Researcher: A tyrosine in a loop, flanked by helical residues, marks this site on a PqqD family protein from Mycoplasmatota. The binder is a nanobody, numbered sequentially along its chain.

The target sequence, possibly one domain of the protein, is: MKIKSDYVIKSIGEDIVVVPVKDEAVRFNGIISLNKTGQFLFKTLQNYDLEEGDLLKIVLDTYDVDEARAKKDIHTFIKKCQKHGLFN

The starting nanobody is: QVQLVESGGGLVQAGGSLRLSCAASGATSSIKDMTWFRQAPGKEREFVAAVLLRFNRATYLPSVKGRFTISRDNAKNTVYLQMSSLKPEDTAVYYCGGSRGPFGIEESEIDYWGQGTQVTVSS

The predicted pose of the binder on its target:
């Protein structure tokens, strides 16, 4: 899984949102807001092509979080990216 | 305390190849990423390539993808940048960086810097 380079994250007030750039803006509907975990996963998948298991290992290496919680958060994030067509 | 030492720079003709090395010593277990940056005269330091050491996964500046390869030697705590099809615009001081965080893509994310090694590509 890798996120398209056609998307960037921006701070709008207190929110962090995914916005398209250039031509992708014409097709993109809605606003995707990200929490801190989502921002981390977005940056990870924009730079590296990784699978869900690799993402879990990186999250557990980086944060002191419960494994079951991390799995759920990663799965939710991946579904959101799939729904909005963010993956290459 | 981590020390990074670059080597392998020099003068080369356009179309030629060079292999840069970055040897890490000291408390190297804290390093998650190793990264190459470069700085041409009068320009900002720019990202060239990075490797996630645990996963042996690499990412590249688009303009060097296909010409440059980052790799590692686990036994020697050394990361290499194999540069091929060199162009005059590749002329720069090349710096090795190490990051304790999950990414060393941006200059501000680098915790340890080497001294740099000069690469000069003549036409």
């Amino acid at each position: 899984m890798k996120i398209k380079s056609d998307y960037v994250i921006k701070s709008i007030g207190e929110d962090i949102v995914v916005v398209p750039v250039k031509d992708e803006a014409v097709r993109f509907n809605g606003i995707i807001s990200l929490n801190k975990t989502g921002q981390f996963l977005f940056k990870t998948l924009q730079n590296y092509d990784l699978e869900e298991g690799d993402l879990l290992k990186i999250v557990l290496d980086t944060y002191d979080v419960d494994e079951a919680r991390a799995k759920k958060d990663i799965h939710t994030f991946i579904k959101k990216c799939q729904k909005h067509g963010l993956f290459n | 305390q981590v020390q990074l030492v670059e080597s392998g720079g020099g003068l080369v003709q356009a179309g030629g190849s060079l292999r840069l090395s970055c040897a890490a010593s000291g408390a190297t277990s804290s390093i998650k990423d190793m990264t190459w940056f470069r700085q041409a005269p009068g320009k900002e330091r720019e990202f060239v390539a990075a490797v996630l050491l645990r996963f042996n996964r690499a990412t590249y500046l688009p303009s060097v993808k296909g010409r440059f390869t980052i790799s590692r030697d686990n036994a020697k705590n050394t990361v290499y940048l194999q540069m091929s099809s060199l162009k005059p615009e590749d002329t720069a001081v090349y710096y090795c960086g190490g990051s304790r965080g999950p990414f060393g893509i941006e200059e501000s994310e680098i915790d340890y810097w080497g001294q740099g090694t000069q690469v000069t590509v003549s036409s």

How do the two meet?

Modeller: Nothing here has been made or assayed, so all structures and effects on binding are predictions. The tyrosine is target Y48, in a loop with D49 and L50. The helices supply F40, K43, T44 and N47 before it, and D54, K57, I58, D61 and T62 after it. The binder's CDR2 covers the loop and the later helix, while CDR3 lies mainly against the earlier one. Each mutant is compared with the parent, meaning the best design so far.

Researcher: What do I105F and E109M do together in CDR3?

Modeller: The mutant is a poorer predicted binder. In the parent, binder I105 rests on target N47, and binder E109 forms a salt bridge with target K43. Methionine cannot pair with that charge, and phenylalanine brings a large ring to a polar neighbour. Either could matter, but the mutant has no reliable placement to inspect.

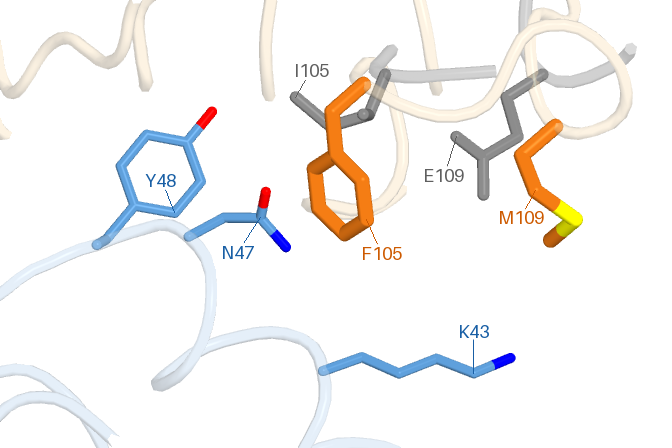
I105F and E109M near target K43, N47 and Y48, with old side chains in gray, new ones in orange and target residues in blue. Throughout, dashed lines are the polar contacts of just the one model drawn; the text counts only contacts that most of the models share.

Researcher: What about L52Y, in CDR2?

Modeller: It is predicted to bind more weakly. Binder L52 lies against the ring of target Y48, and with tyrosine there the complex becomes uncertain. A larger, stiffer side chain may fit less easily beside that ring.

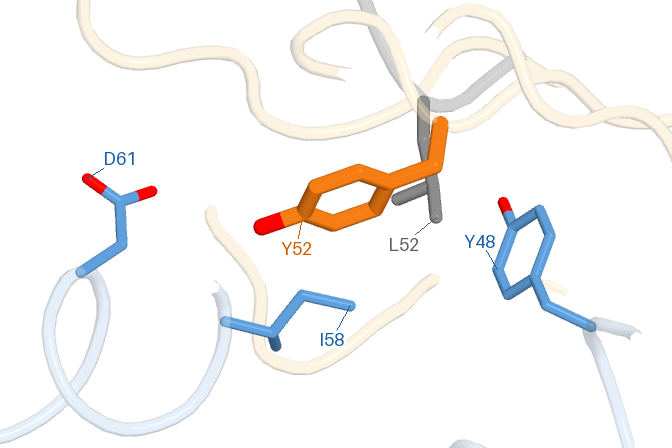
L52Y beside target Y48, I58 and D61.

Researcher: And L52E at the same position?

Modeller: Predicted binding is weaker, and no dependable arrangement emerges. Leucine offers target Y48 a hydrocarbon surface, whereas glutamate brings a charge that is costly to shield from water. That is a plausible cause of the decline.

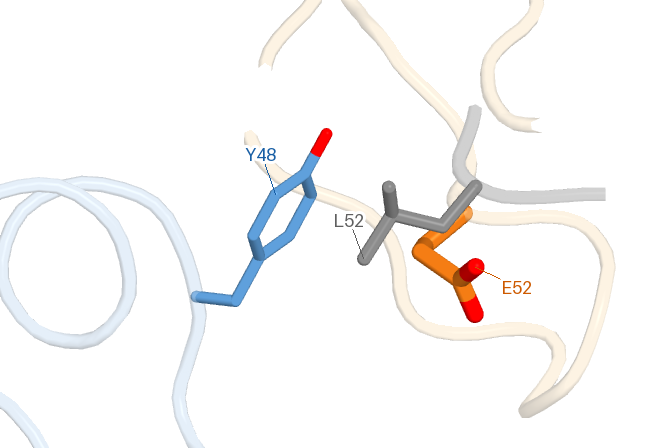
L52E beside target Y48.

Researcher: How does R54A in CDR2 fare with F103V in CDR3?

Modeller: Predicted binding is about the same, so the parent stays. Binder R54 lies along target K57 and forms a salt bridge with D61, while alanine makes no lasting contact. Binder F103 touches target F40, T44 and Y48, while valine touches K43 and T44. Elsewhere, binder F55 gains target L50 and binder P102 leaves T62. Neither the arginine nor the ring seems essential here, though the mutations could offset each other.

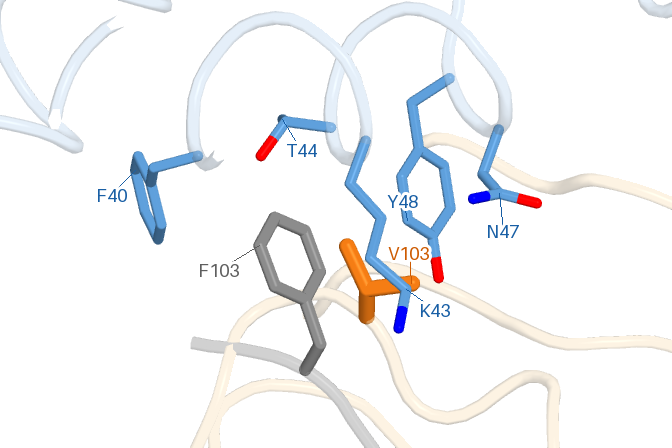
F103V among target F40, K43, T44, N47 and Y48.

Researcher: What happens with R57H in CDR2 and P102L in CDR3?

Modeller: The pair is predicted to impair binding. Binder R57 runs across target L50 and forms a salt bridge with D54, and binder P102 sits against F40 and T62. Histidine is shorter than arginine and mostly neutral, while leucine is bulkier than proline and frees the backbone. The mutant's position is unresolved, and I cannot separate the effects.

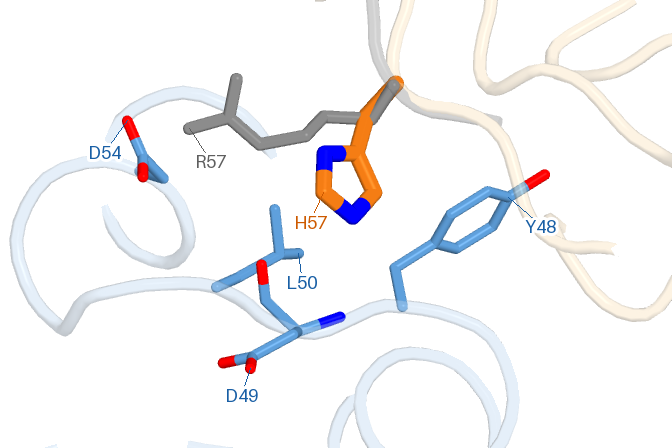
R57H near target Y48, D49, L50 and D54.

Researcher: And K32P in CDR1, combined with R57Y?

Modeller: This mutant is predicted to bind more weakly, with no trustworthy docked structure. Binder K32 only grazes target D61, but proline could reshape CDR1. Tyrosine at binder position 57 might cover target L50, yet it has no positive charge for D54. Either mutation may be responsible.

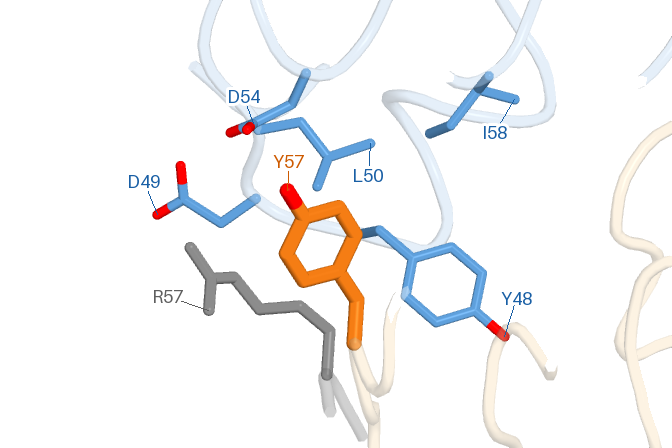
R57Y near target Y48, D49, L50, D54 and I58.

Researcher: What does F103Q do alone?

Modeller: It leaves predicted binding essentially unchanged and is not kept. The binder's phenylalanine contacts target F40, T44 and Y48, whereas glutamine lies against K43 instead. As in the valine mutant, the ring goes without an evident cost, which suggests that this position is adaptable.

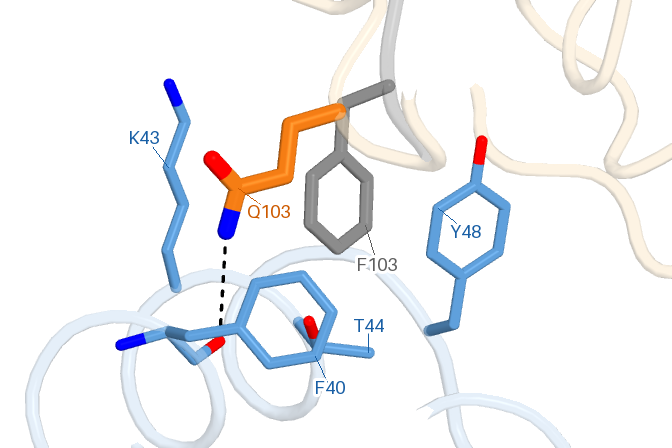
F103Q among target F40, K43, T44 and Y48.

Researcher: What about P102V with I105T, both in CDR3?

Modeller: Together they are predicted to stabilize the complex, and this mutant becomes the parent. Binder P102 contacts target F40 and T62, while V102 settles against T44 and makes a backbone hydrogen bond to N47. Binder T105 keeps the isoleucine's contact with N47 and adds a hydrogen bond to it.

Replacing proline frees a backbone NH, and threonine supplies a hydroxyl, so both suit an asparagine's amide. Better polar pairing may explain the gain, but neither mutation is tested alone.

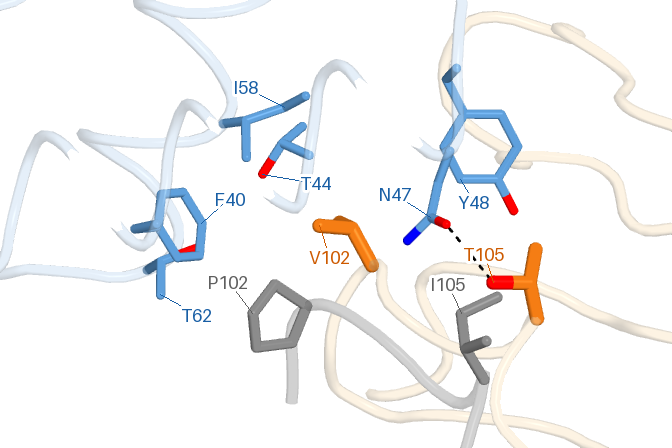
P102V and I105T with target F40, T44, N47, Y48, I58 and T62.

Researcher: How do L52I and F55L fare in CDR2?

Modeller: This is a far better predicted binder, and both mutations carry forward. In the parent, binder L52 touches target Y48 and L50, while I52 touches only Y48. Binder L55 keeps the phenylalanine's partners: target L50, D54, K57 and I58.

The surroundings shift too. Binder K32 gains a salt bridge with target D61, binder R54 trades its own bridge to D61 for packing, and binder D33 loses a hydrogen bond to Y48. Compact aliphatic side chains may seat CDR2 better, but the contacts do not clearly explain so large a gain or say which mutation supplies it.

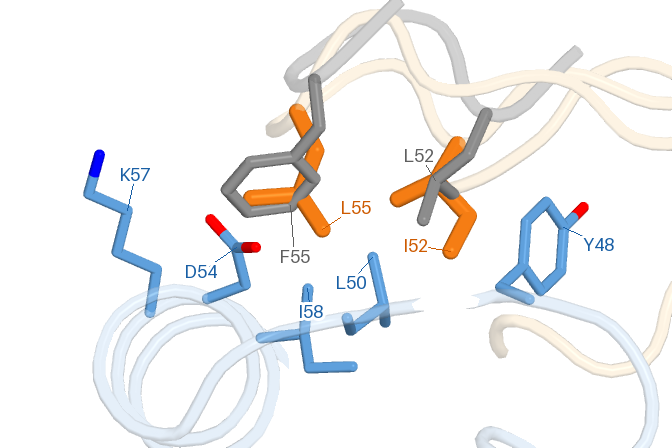
L52I and F55L with target Y48, L50, D54, K57 and I58.

Researcher: What does I52Y do to this parent?

Modeller: It is predicted to impair binding. Binder I52 simply rests on target Y48, whereas tyrosine also reaches I58 and makes a backbone hydrogen bond with Y48. Binder D33 packs against Y48 and hydrogen-bonds to it again, and binder R54 regains its salt bridge with D61. However, binder K32 loses its bridge to D61, and binder L55 leaves target L50.

I infer that the ring displaces its neighbours from a better arrangement. Extra contacts at the mutated residue need not help the whole interface.

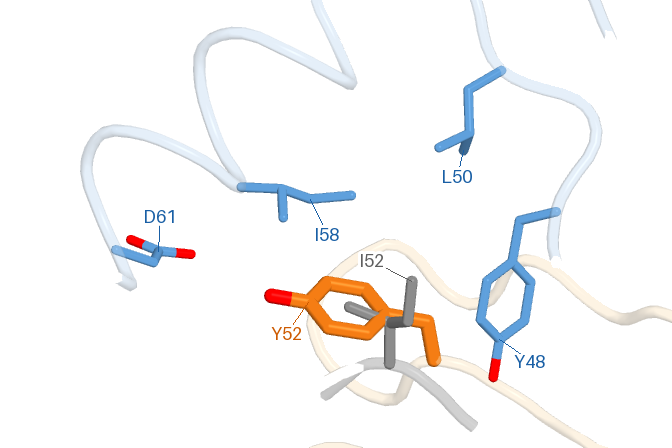
I52Y among target Y48, L50, I58 and D61.

Researcher: And R57F together with F103D?

Modeller: Predicted binding is much weaker. In this parent, binder R57 hydrogen-bonds to the backbone of target D49, as well as covering L50 and pairing with D54. Binder F103 lies against target F40 and K43. The mutant, which cannot be placed with any certainty, loses the arginine's polar groups and may put a charge beside F40. The pair alone cannot show which matters.

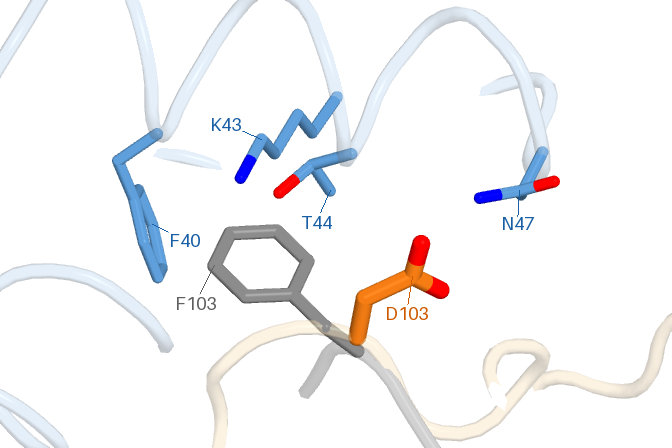
F103D laid onto the parent's pose, near target F40, K43, T44 and N47.

Researcher: What about R57F by itself?

Modeller: It is predicted to destabilize the complex severely, again leaving no credible binding geometry. This mutation is therefore enough for a large loss, and the effect of F103D remains unknown. Phenylalanine could cover target L50, but it can neither donate a hydrogen bond to the D49 backbone nor pair with D54. Arginine does all of this, which may also explain the results for the mutants carrying histidine and tyrosine.

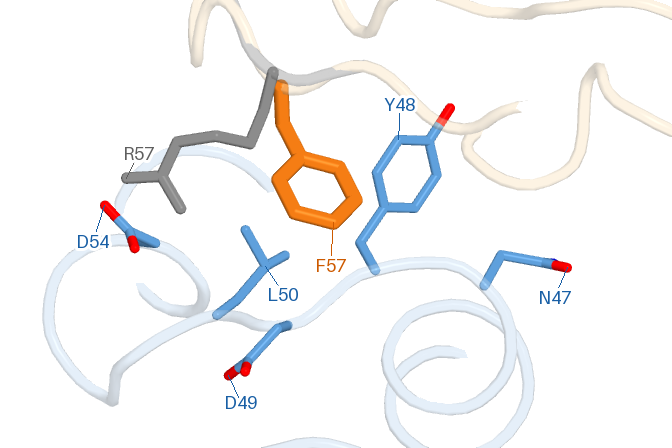
R57F laid onto the parent's pose, near target N47, Y48, D49, L50 and D54.

Researcher: What comes of V51M and T59K in CDR2?

Modeller: Predicted binding hardly moves, and the parent is retained. Binder position 51 only brushes target Y48 with either side chain. Binder T59 hydrogen-bonds to the backbone of target N47 and lies against N47 and Y48. Lysine keeps that packing and also hydrogen-bonds to N47, so it seems able to do a similar job. Binder R54 gains contact with target I58, and binder R57 with Y48, to no apparent benefit.

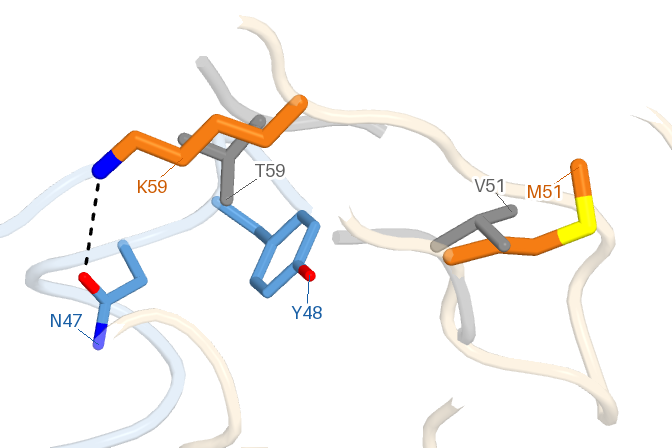
V51M and T59K near target N47 and Y48.

Researcher: And A58L, in the same loop?

Modeller: The mutant is a far poorer predicted binder. At binder position 58, both alanine and leucine have only marginal contact with target Y48. Binder L55 loses target L50, binder V102 gains I58, and binder R54 moves away from the like charge of K57. These shifts hardly account for the size of the loss. The added bulk may disturb CDR2 right beside the binder's R57.

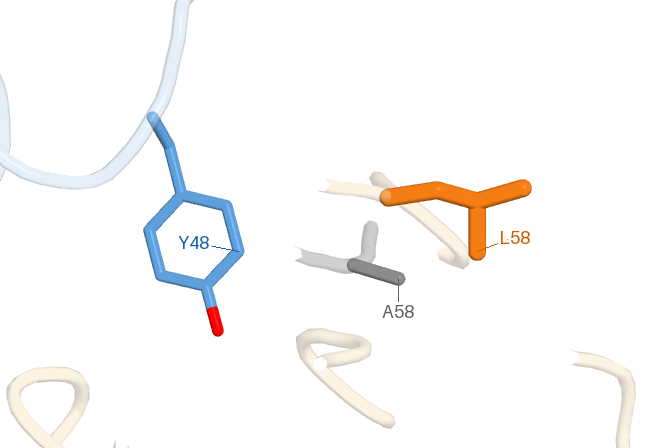
A58L near target Y48.

Researcher: What does M34I do in CDR1?

Modeller: It is predicted to bind more tightly and becomes the parent. Neither side chain has a sustained contact with the target, yet CDR3 rearranges. Binder F103 leaves target K43, reaches I58 and gains a backbone hydrogen bond to N47. Binder V102 loses a contact with F40, and binder T105 loses its hydrogen bond to N47. Position 34 typically points into a nanobody's core, so a branched, less flexible residue may change how the loops are supported.

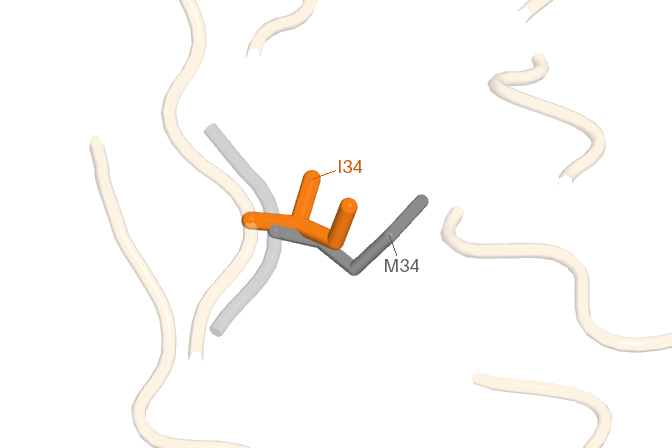
M34I, with no target residue close enough to be drawn.

Researcher: How about I52F with R54K?

Modeller: Predicted binding is far weaker, and the mutant finds no well-defined position. In the parent, binder I52 rests on target Y48, and binder R54 lies against K57 and D61. Lysine keeps the positive charge but lacks arginine's flat end. Given the tyrosine results at position 52, I suspect the ring, although neither mutation is isolated.

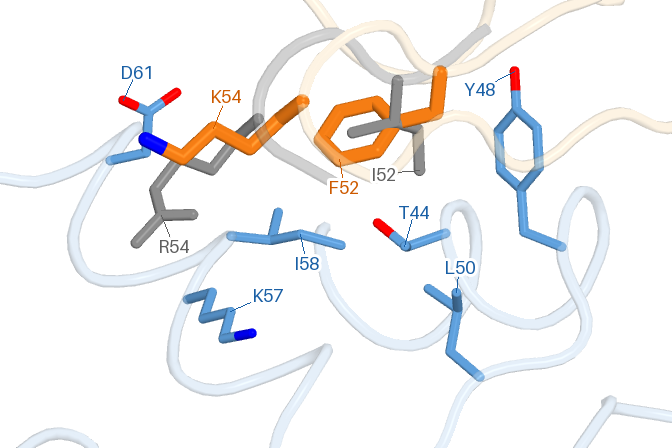
I52F and R54K with target T44, Y48, L50, K57, I58 and D61.

Researcher: Which design comes out best overall?

Modeller: The one carrying M34I, L52I, F55L, P102V and I105T. It is a far better predicted binder than the start, and its interface is modelled with confidence.

Its sequence is: QVQLVESGGGLVQAGGSLRLSCAASGATSSIKDITWFRQAPGKEREFVAAVILRLNRATYLPSVKGRFTISRDNAKNTVYLQMSSLKPEDTAVYYCGGSRGVFGTEESEIDYWGQGTQVTVSS

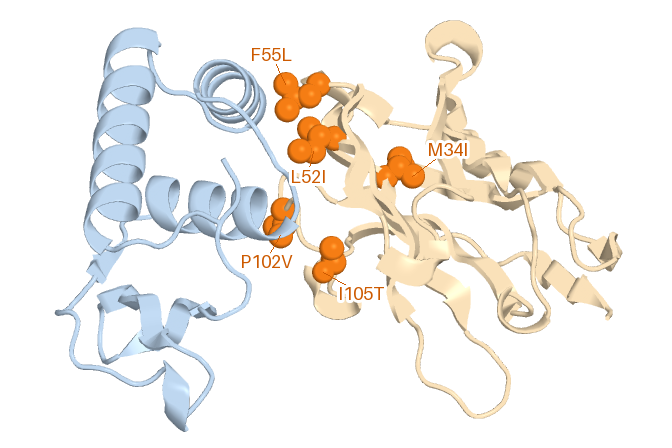
The final complex, with the target in pale blue, the binder in pale orange and side chains that differ from the start as orange spheres.

Researcher: So what does this target want from a binder?

Modeller: The predictions favor a CDR2 with compact aliphatic side chains: I52 against target Y48, and L55 across L50, D54, K57 and I58. The clearest requirement is binder R57, which covers target L50 while engaging D54 and the D49 backbone.

Around target N47, they favor hydrogen-bonding partners, supplied by binder T59 and the F103 backbone, with T105 packed alongside. At the edges, binder K32 pairs with target D61 and binder E109 with K43, though neither is tested alone. Binder F103 covers target F40, T44 and I58, but glutamine does about as well in the starting design. Away from the interface, isoleucine is preferred to methionine at binder position 34.

The predictions argue against an aromatic ring or a negative charge at binder position 52, against replacing R57 with a ring, and against leucine's bulk at position 58.